User: What surface does this nanobody cover on its target, a bacterial ParE-like toxin domain from a type II toxin-antitoxin system?

Target: MNKIIASNHFLKFKKKSPKKLQLEIDNEVKNIINNPEIGELKKGDLKTIRIYKFRYKAQFYLLSYEVKGKTLYLYLVGTHENYYKQLKRYLS

Starting nanobody: QVQLQESGGGLVQPGGSLRLSCSASGSSISNYTMGWYRQALGKQRELVANISDEGITLYIDSVKGRFTISRDNAKNMVYLQMNSLKPEDTAVYFCNAAEDLFGFLGSGSDYWGQGTQVTVSS

Modelled complex:
């Protein structure tokens, strides 16, 4: 793993987040770099996209990503509500 | 401790190329994440690309395949090769040195250059 491509949606969510959540998101991305298969692989229209779930305080977050060769694509991070609708819209 | 100076900006036509350079002095960049940010008129500064001390690169989606960040620790230099330039790439570009891989502000020191103007216009 030597390259990361971050979507505008991912970066916007992170930038609007409190600093401690930004750090948590960074740590979770490091976990994905160290173990790219940690997220649950999805089927259908989402093909090789993985969803990584993590908890921060009392809230669950989802992080969608894909690994193509040595490149990690970070697509969307957010809370569970309407997450898959947003992800399909971004990927279309 | 680290002082950064950008160069290589200018006026270029759409589809053109520029190579930005960032010269660091005062300390080695070997242990820093180096980055390029840009600020268009009337907008907030945004990340363009980062390169970790271990050579892991990060790009925003809008520049993937067009921009390449690189570092030369022996020369204390960081570069941004910008190809297939578009009018929306017009901005002041800033070099950044940070101790944190993904820009966690407030956990360490951040150092910024003065910026170099890139203008993409026909």
């Amino acid at each position: 793993m030597n390259k990361i491509i971050a979507s505008n949606h991912f970066l916007k969510f992170k930038k609007k987040s409190p600093k401690k959540l930004q750090l948590e998101i960074d740590n979770e991305v490091k976990n994905i770099i160290n173990n790219p298969e940690i997220g649950e692989l999805k089927k259908g229209d989402l093909k090789t996209i993985r969803i990584y779930k993590f908890r921060y305080k009392a809230q669950f977050y989802l992080l969608s990503y894909e690994v193509k060769g040595k490149t990690l694509y970070l697509y969307l991070v957010g809370t569970h509500e309407n997450y898959y609708k947003q992800l399909k819209r971004y990927l279309s | 401790q680290v002082q950064l100076q950008e160069s290589g900006g200018g006026l270029v036509q759409p589809g053109g190329s520029l190579r930005l350079s960032c010269s660091a002095s005062g300390s080695s960049i070997s242990n820093y994440t180096m980055g390029w940010y840009r600020q268009a008129l009337g907008k907030q500064r945004e990340l363009v690309a980062n390169i970790s001390d271990e050579g892991i690169t990060l790009y925003i989606d809008s520049v993937k395949g067009r921009f390449t960040i690189s570092r030369d620790n022996a020369k204390n230099m960081v570069y941004l090769q910008m190809n297939s330039l578009k009018p929306e790439d017009t901005a002041v570009y800033f070099c950044n040195a940070a101790e944190d891989l993904f820009g966690f502000l407030g956990s360490g020191s951040d150092y910024w250059g003065q910026g170099t103007q890139v203008t993409v216009s026909s």

Expert: It covers the target's first strand and the neighbouring helices. With residues numbered sequentially rather than by an antibody scheme, the binder's CDR2 and adjoining framework pair backbone to backbone with target N2, I4 and A6. CDR3 lies against the helix bearing target D26 to I33, while binder Q44 and R45 hydrogen-bond to target K15. All structures and outcomes here are computed predictions, with no experiment behind them.

User: What does Y to V at position 59 do?

Expert: It is expected to hurt. This CDR2 residue keeps its backbone hydrogen bonds to target I4 and A6, but valine loses the ring's packing on target K3 and I5, probably because it is too short. A new contact between binder L58 and target A6 does not compensate.

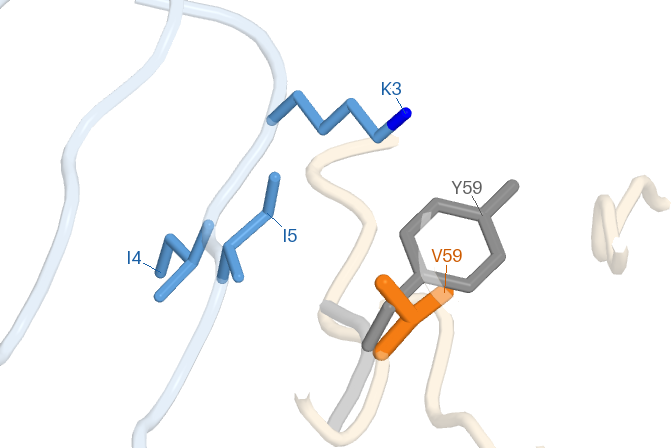
Y to V at position 59 beside target K3, I4 and I5, with the old side chain gray, the new one orange and target residues blue. The close-ups each come from a single predicted structure, whose polar contacts are dashed; the text goes by what most predictions agree on, which may be fewer bonds.

User: And F to Y at position 102?

Expert: The mutant scores far below the running best, still the starting design. In CDR3, the phenylalanine rests against target D26, V29, K30 and I33; with tyrosine, no reliable complex is predicted. The added hydroxyl may be hard to accommodate on this partly greasy patch.

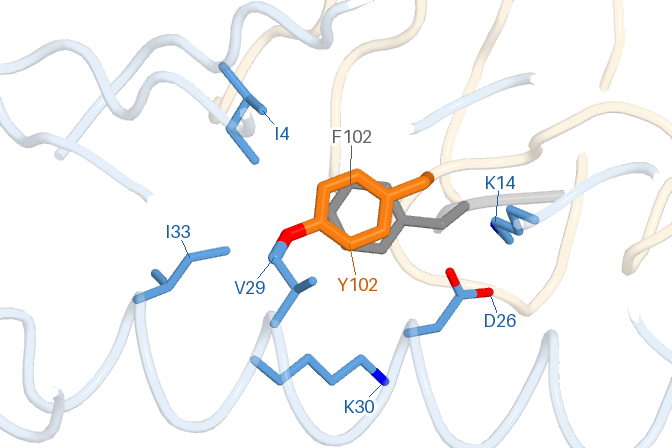
F to Y at position 102, with target I4, K14, D26, V29, K30 and I33.

User: What about L to E at position 105?

Expert: It scores about level, so it is not kept. This CDR3 leucine has no steady target contact, and glutamate only grazes target K15 and Q22. Binder D100 gains a salt bridge to target K19 and binder F104 meets target K14, without net predicted benefit.

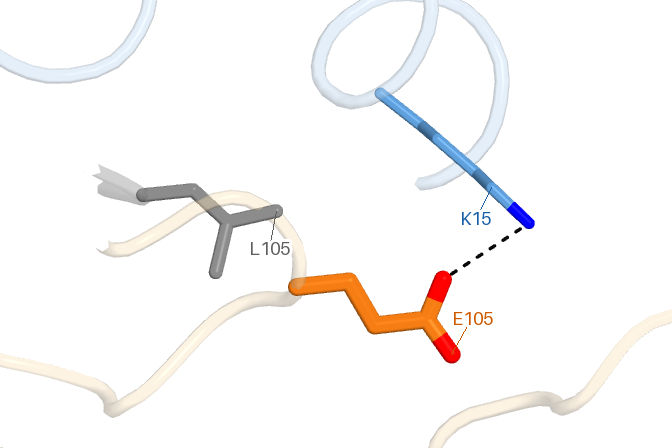
L to E at position 105 near target K15, with the old binder laid onto the new pose.

User: How does L to F at position 58 fare?

Expert: It is much less likely to bind, by the model. The CDR2 leucine packs against target I4, whereas the mutant has no dependable placement. A rigid ring may crowd the paired strands.

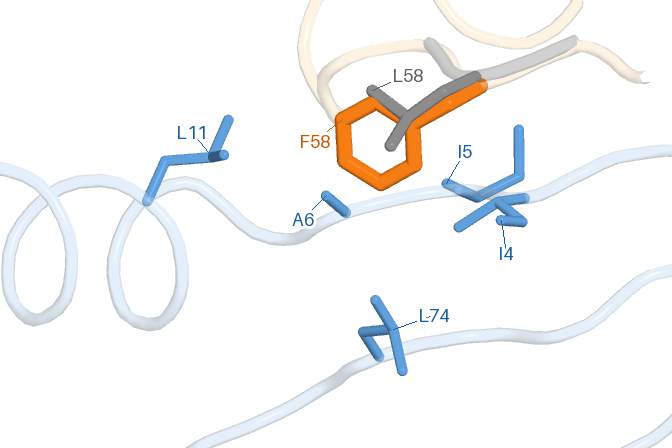
L to F at position 58, overlaid on the earlier pose with target I4, I5, A6, L11 and L74.

User: And Y to N at position 59?

Expert: This is expected to hurt badly. The model cannot place the binder with confidence, and a short polar amide seems a poor replacement for a ring covering target I5 and the hydrocarbon stem of target K3.

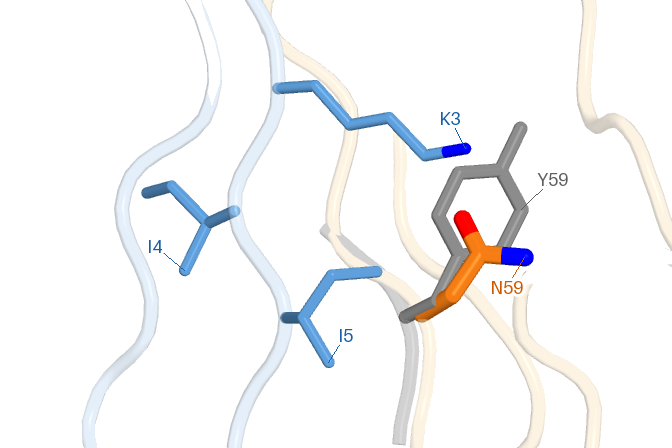
Y to N at position 59, with target K3, I4 and I5.

User: What happens with I to Y at position 56?

Expert: The mutant scores far below the running best. Isoleucine in CDR2 sits against target I4, while tyrosine leaves the pose uncertain. Its bulk or its hydroxyl may not suit that nonpolar contact.

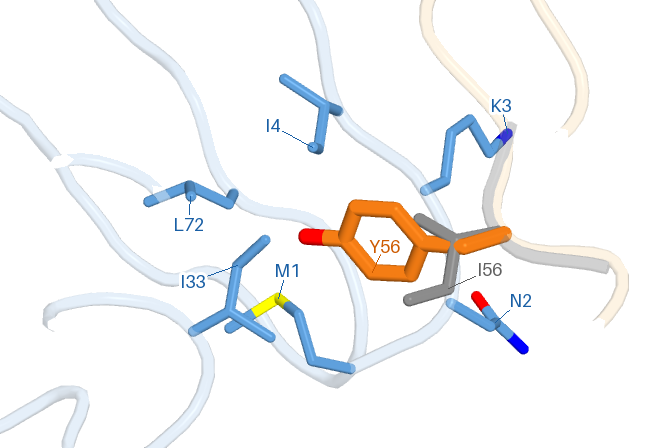
I to Y at position 56, overlaid on the earlier pose with target M1 to I4, I33 and L72.

User: What about G to E at position 103 together with L to F at position 105?

Expert: The pair is much less likely to bind, by the model. Originally the glycine brushes target D26 and the leucine has no stable partner; afterwards no trustworthy pose emerges. Glutamate could repel target D26 or restrict CDR3, but the two substitutions cannot be judged separately.

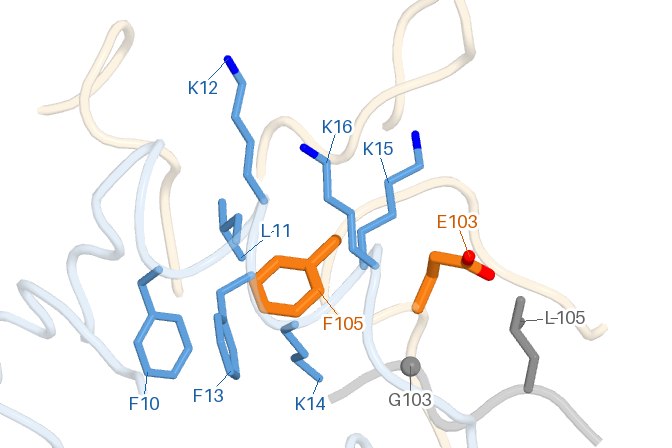
G to E at position 103 and L to F at position 105, overlaid on the earlier pose with target F10 to K16.

User: And F to Q at position 104?

Expert: It is expected to hurt greatly, and the predicted docking becomes unreliable. This CDR3 phenylalanine has no steady target contact in the starting design, so the contacts do not explain the loss.

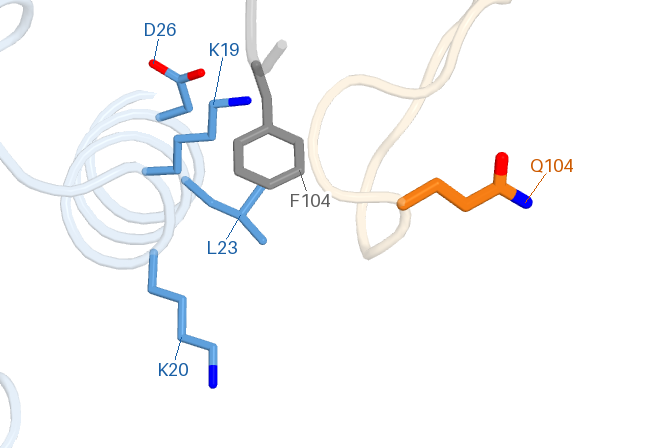
F to Q at position 104, overlaid on the earlier pose with target K19, K20, L23 and D26.

User: What does L to Y at position 58 do?

Expert: It scores far below the running best. As with phenylalanine, leucine's packing on target I4 gives way to an uncertain pose, suggesting that the ring itself is the trouble.

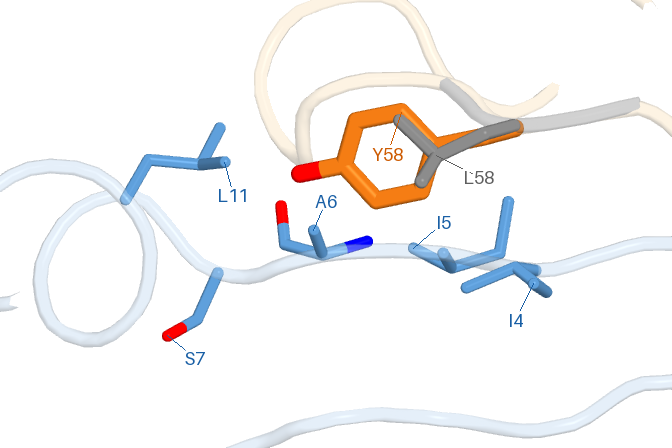
L to Y at position 58, overlaid on the earlier pose with target I4 to S7 and L11.

User: And Y to S at position 59?

Expert: By the model, this mutant is far less likely to bind, with no convincing complex. Serine keeps a hydroxyl but probably offers too little nonpolar surface to cover target K3 and I5.

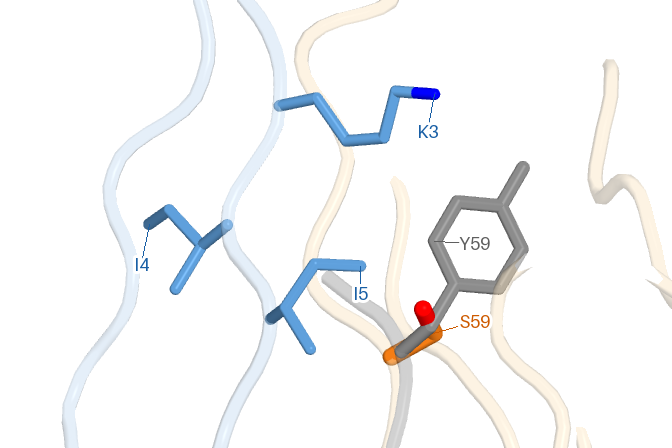
Y to S at position 59, with target K3, I4 and I5.

User: How about L to I at position 58?

Expert: It is expected to make little difference and is not carried forward. Isoleucine packs on target I4 as leucine does, consistent with a site suited to aliphatic side chains of this size.

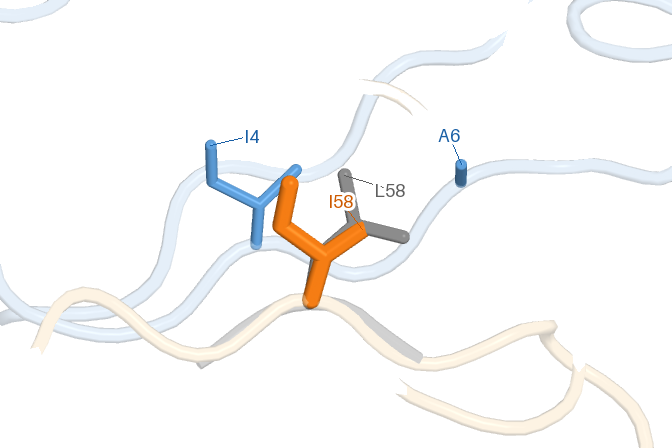
L to I at position 58, with target I4 and A6.

User: And Y to M at position 59?

Expert: It scores below the running best. Methionine retains both the packing on target K3 and I5 and the backbone bonds, so the contacts alone do not explain the drop. A flat, rigid ring may cover this surface better than a flexible chain.

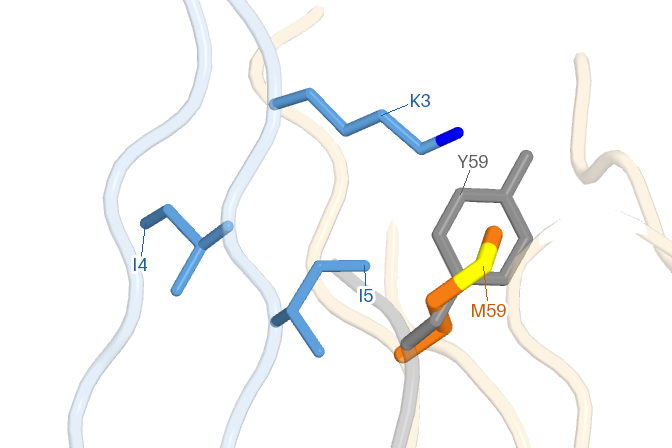
Y to M at position 59, with target K3, I4 and I5.

User: What does L to F at position 101 do?

Expert: It is expected to help, and the mutant becomes the running best. In CDR3, leucine only skims target K30, whereas phenylalanine packs on both D26 and K30 of that helix. Binder F102 gives up its K30 contact, but the broader ring at 101 plausibly more than makes up for it.

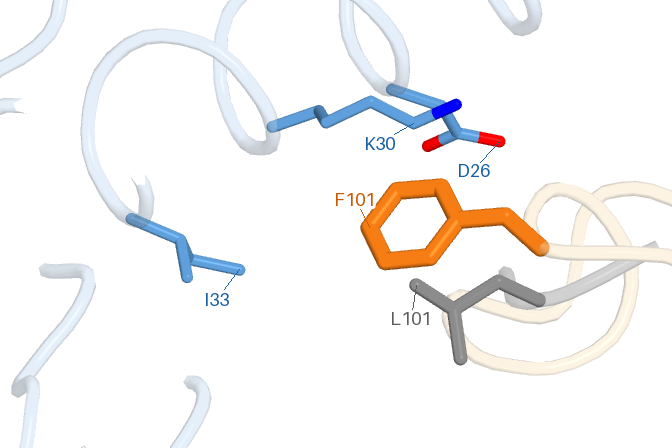
L to F at position 101, with target D26, K30 and I33.

User: What about E to R at position 99 with D to G at position 110?

Expert: This mutant scores above the running best and replaces it, so both substitutions join F101. Neither CDR3 position holds a steady target contact before or after. The effect may come through loop shape or charge, and neither substitution can be credited alone.

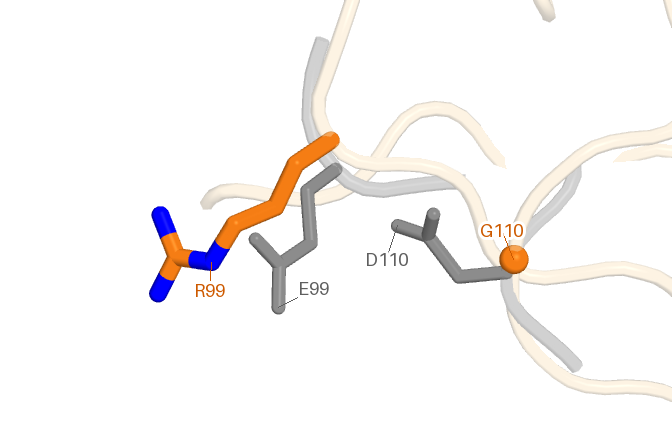
E to R at position 99 and D to G at position 110, with no target residue close enough to draw.

User: And L to M at position 58 with L to R at position 105?

Expert: Together they are expected to hurt, and neither is kept. Methionine retains the contact with target I4 and adds target A6. In the running best, binder L105 packs on target D26 and V29 and makes a backbone hydrogen bond to target K14; arginine loses these and sits near the like-charged target K19. That is a plausible cause, though it is not isolated.

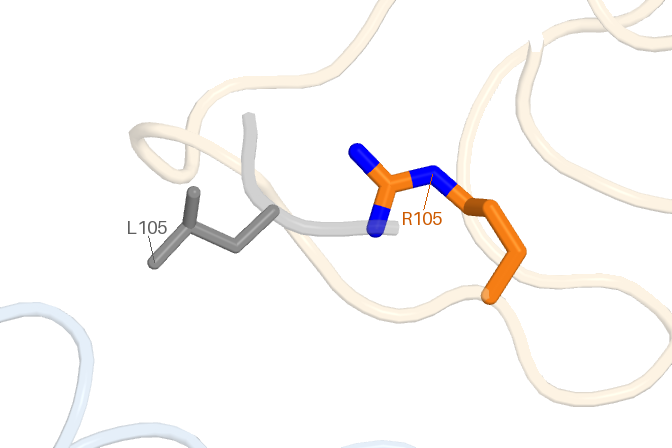
L to R at position 105, with the old binder laid onto the new pose and no target residue close enough to draw.

User: What does D to G at position 100 do?

Expert: The mutant is more likely to bind, by the model, and becomes the running best. Neither side of this substitution involves a steady target contact. Elsewhere, binder I56 gains target I33, binder L58 gains target A6 and binder G103 forms a backbone hydrogen bond to target K14, while binder D61 loses its packing on target I5. Glycine may let CDR3 settle more comfortably.

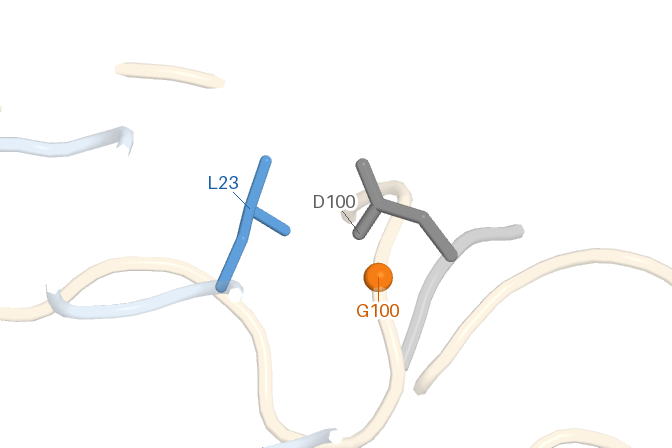
D to G at position 100, with target L23.

User: Which design comes out best overall?

Expert: That last mutant, carrying R99, G100, F101 and G110. It scores far above the start and has a confidently predicted interface.

Final nanobody: QVQLQESGGGLVQPGGSLRLSCSASGSSISNYTMGWYRQALGKQRELVANISDEGITLYIDSVKGRFTISRDNAKNMVYLQMNSLKPEDTAVYFCNAARGFFGFLGSGSGYWGQGTQVTVSS

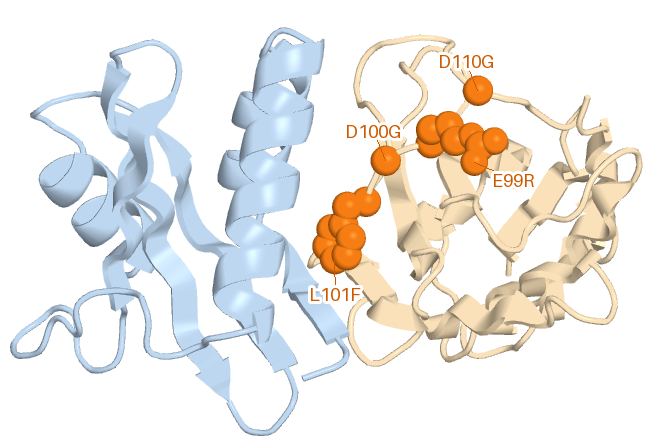
The final complex, with the target pale blue, the binder pale orange and side chains that differ from the start as orange spheres.

User: What does this target want from a binder?

Expert: The predictions favor backbone pairing of binder T57, Y59 and D61 with the target's first strand, flanked by nonpolar packing. Tyrosine is preferred at 59, over target K3 and I5. Isoleucine suits 56, and leucine or isoleucine suits 58, both against target I4.

They also favor a hydrophobic CDR3 across the helices. In the final model, binder F101 covers target D26, K30 and I33; binder F102 meets target I4 and D26; binder F104 lies on target K19, Q22 and L23; and binder L105 rests on target K14 and K15. Glycine is preferred to aspartate at 100, and R99 with G110 is favored as a pair.

The predictions argue against tyrosine at 56 or 102, rings at 58, glutamine at 104 and, above all at 59, small polar side chains. They also disfavor E103 combined with F105, and M58 combined with R105.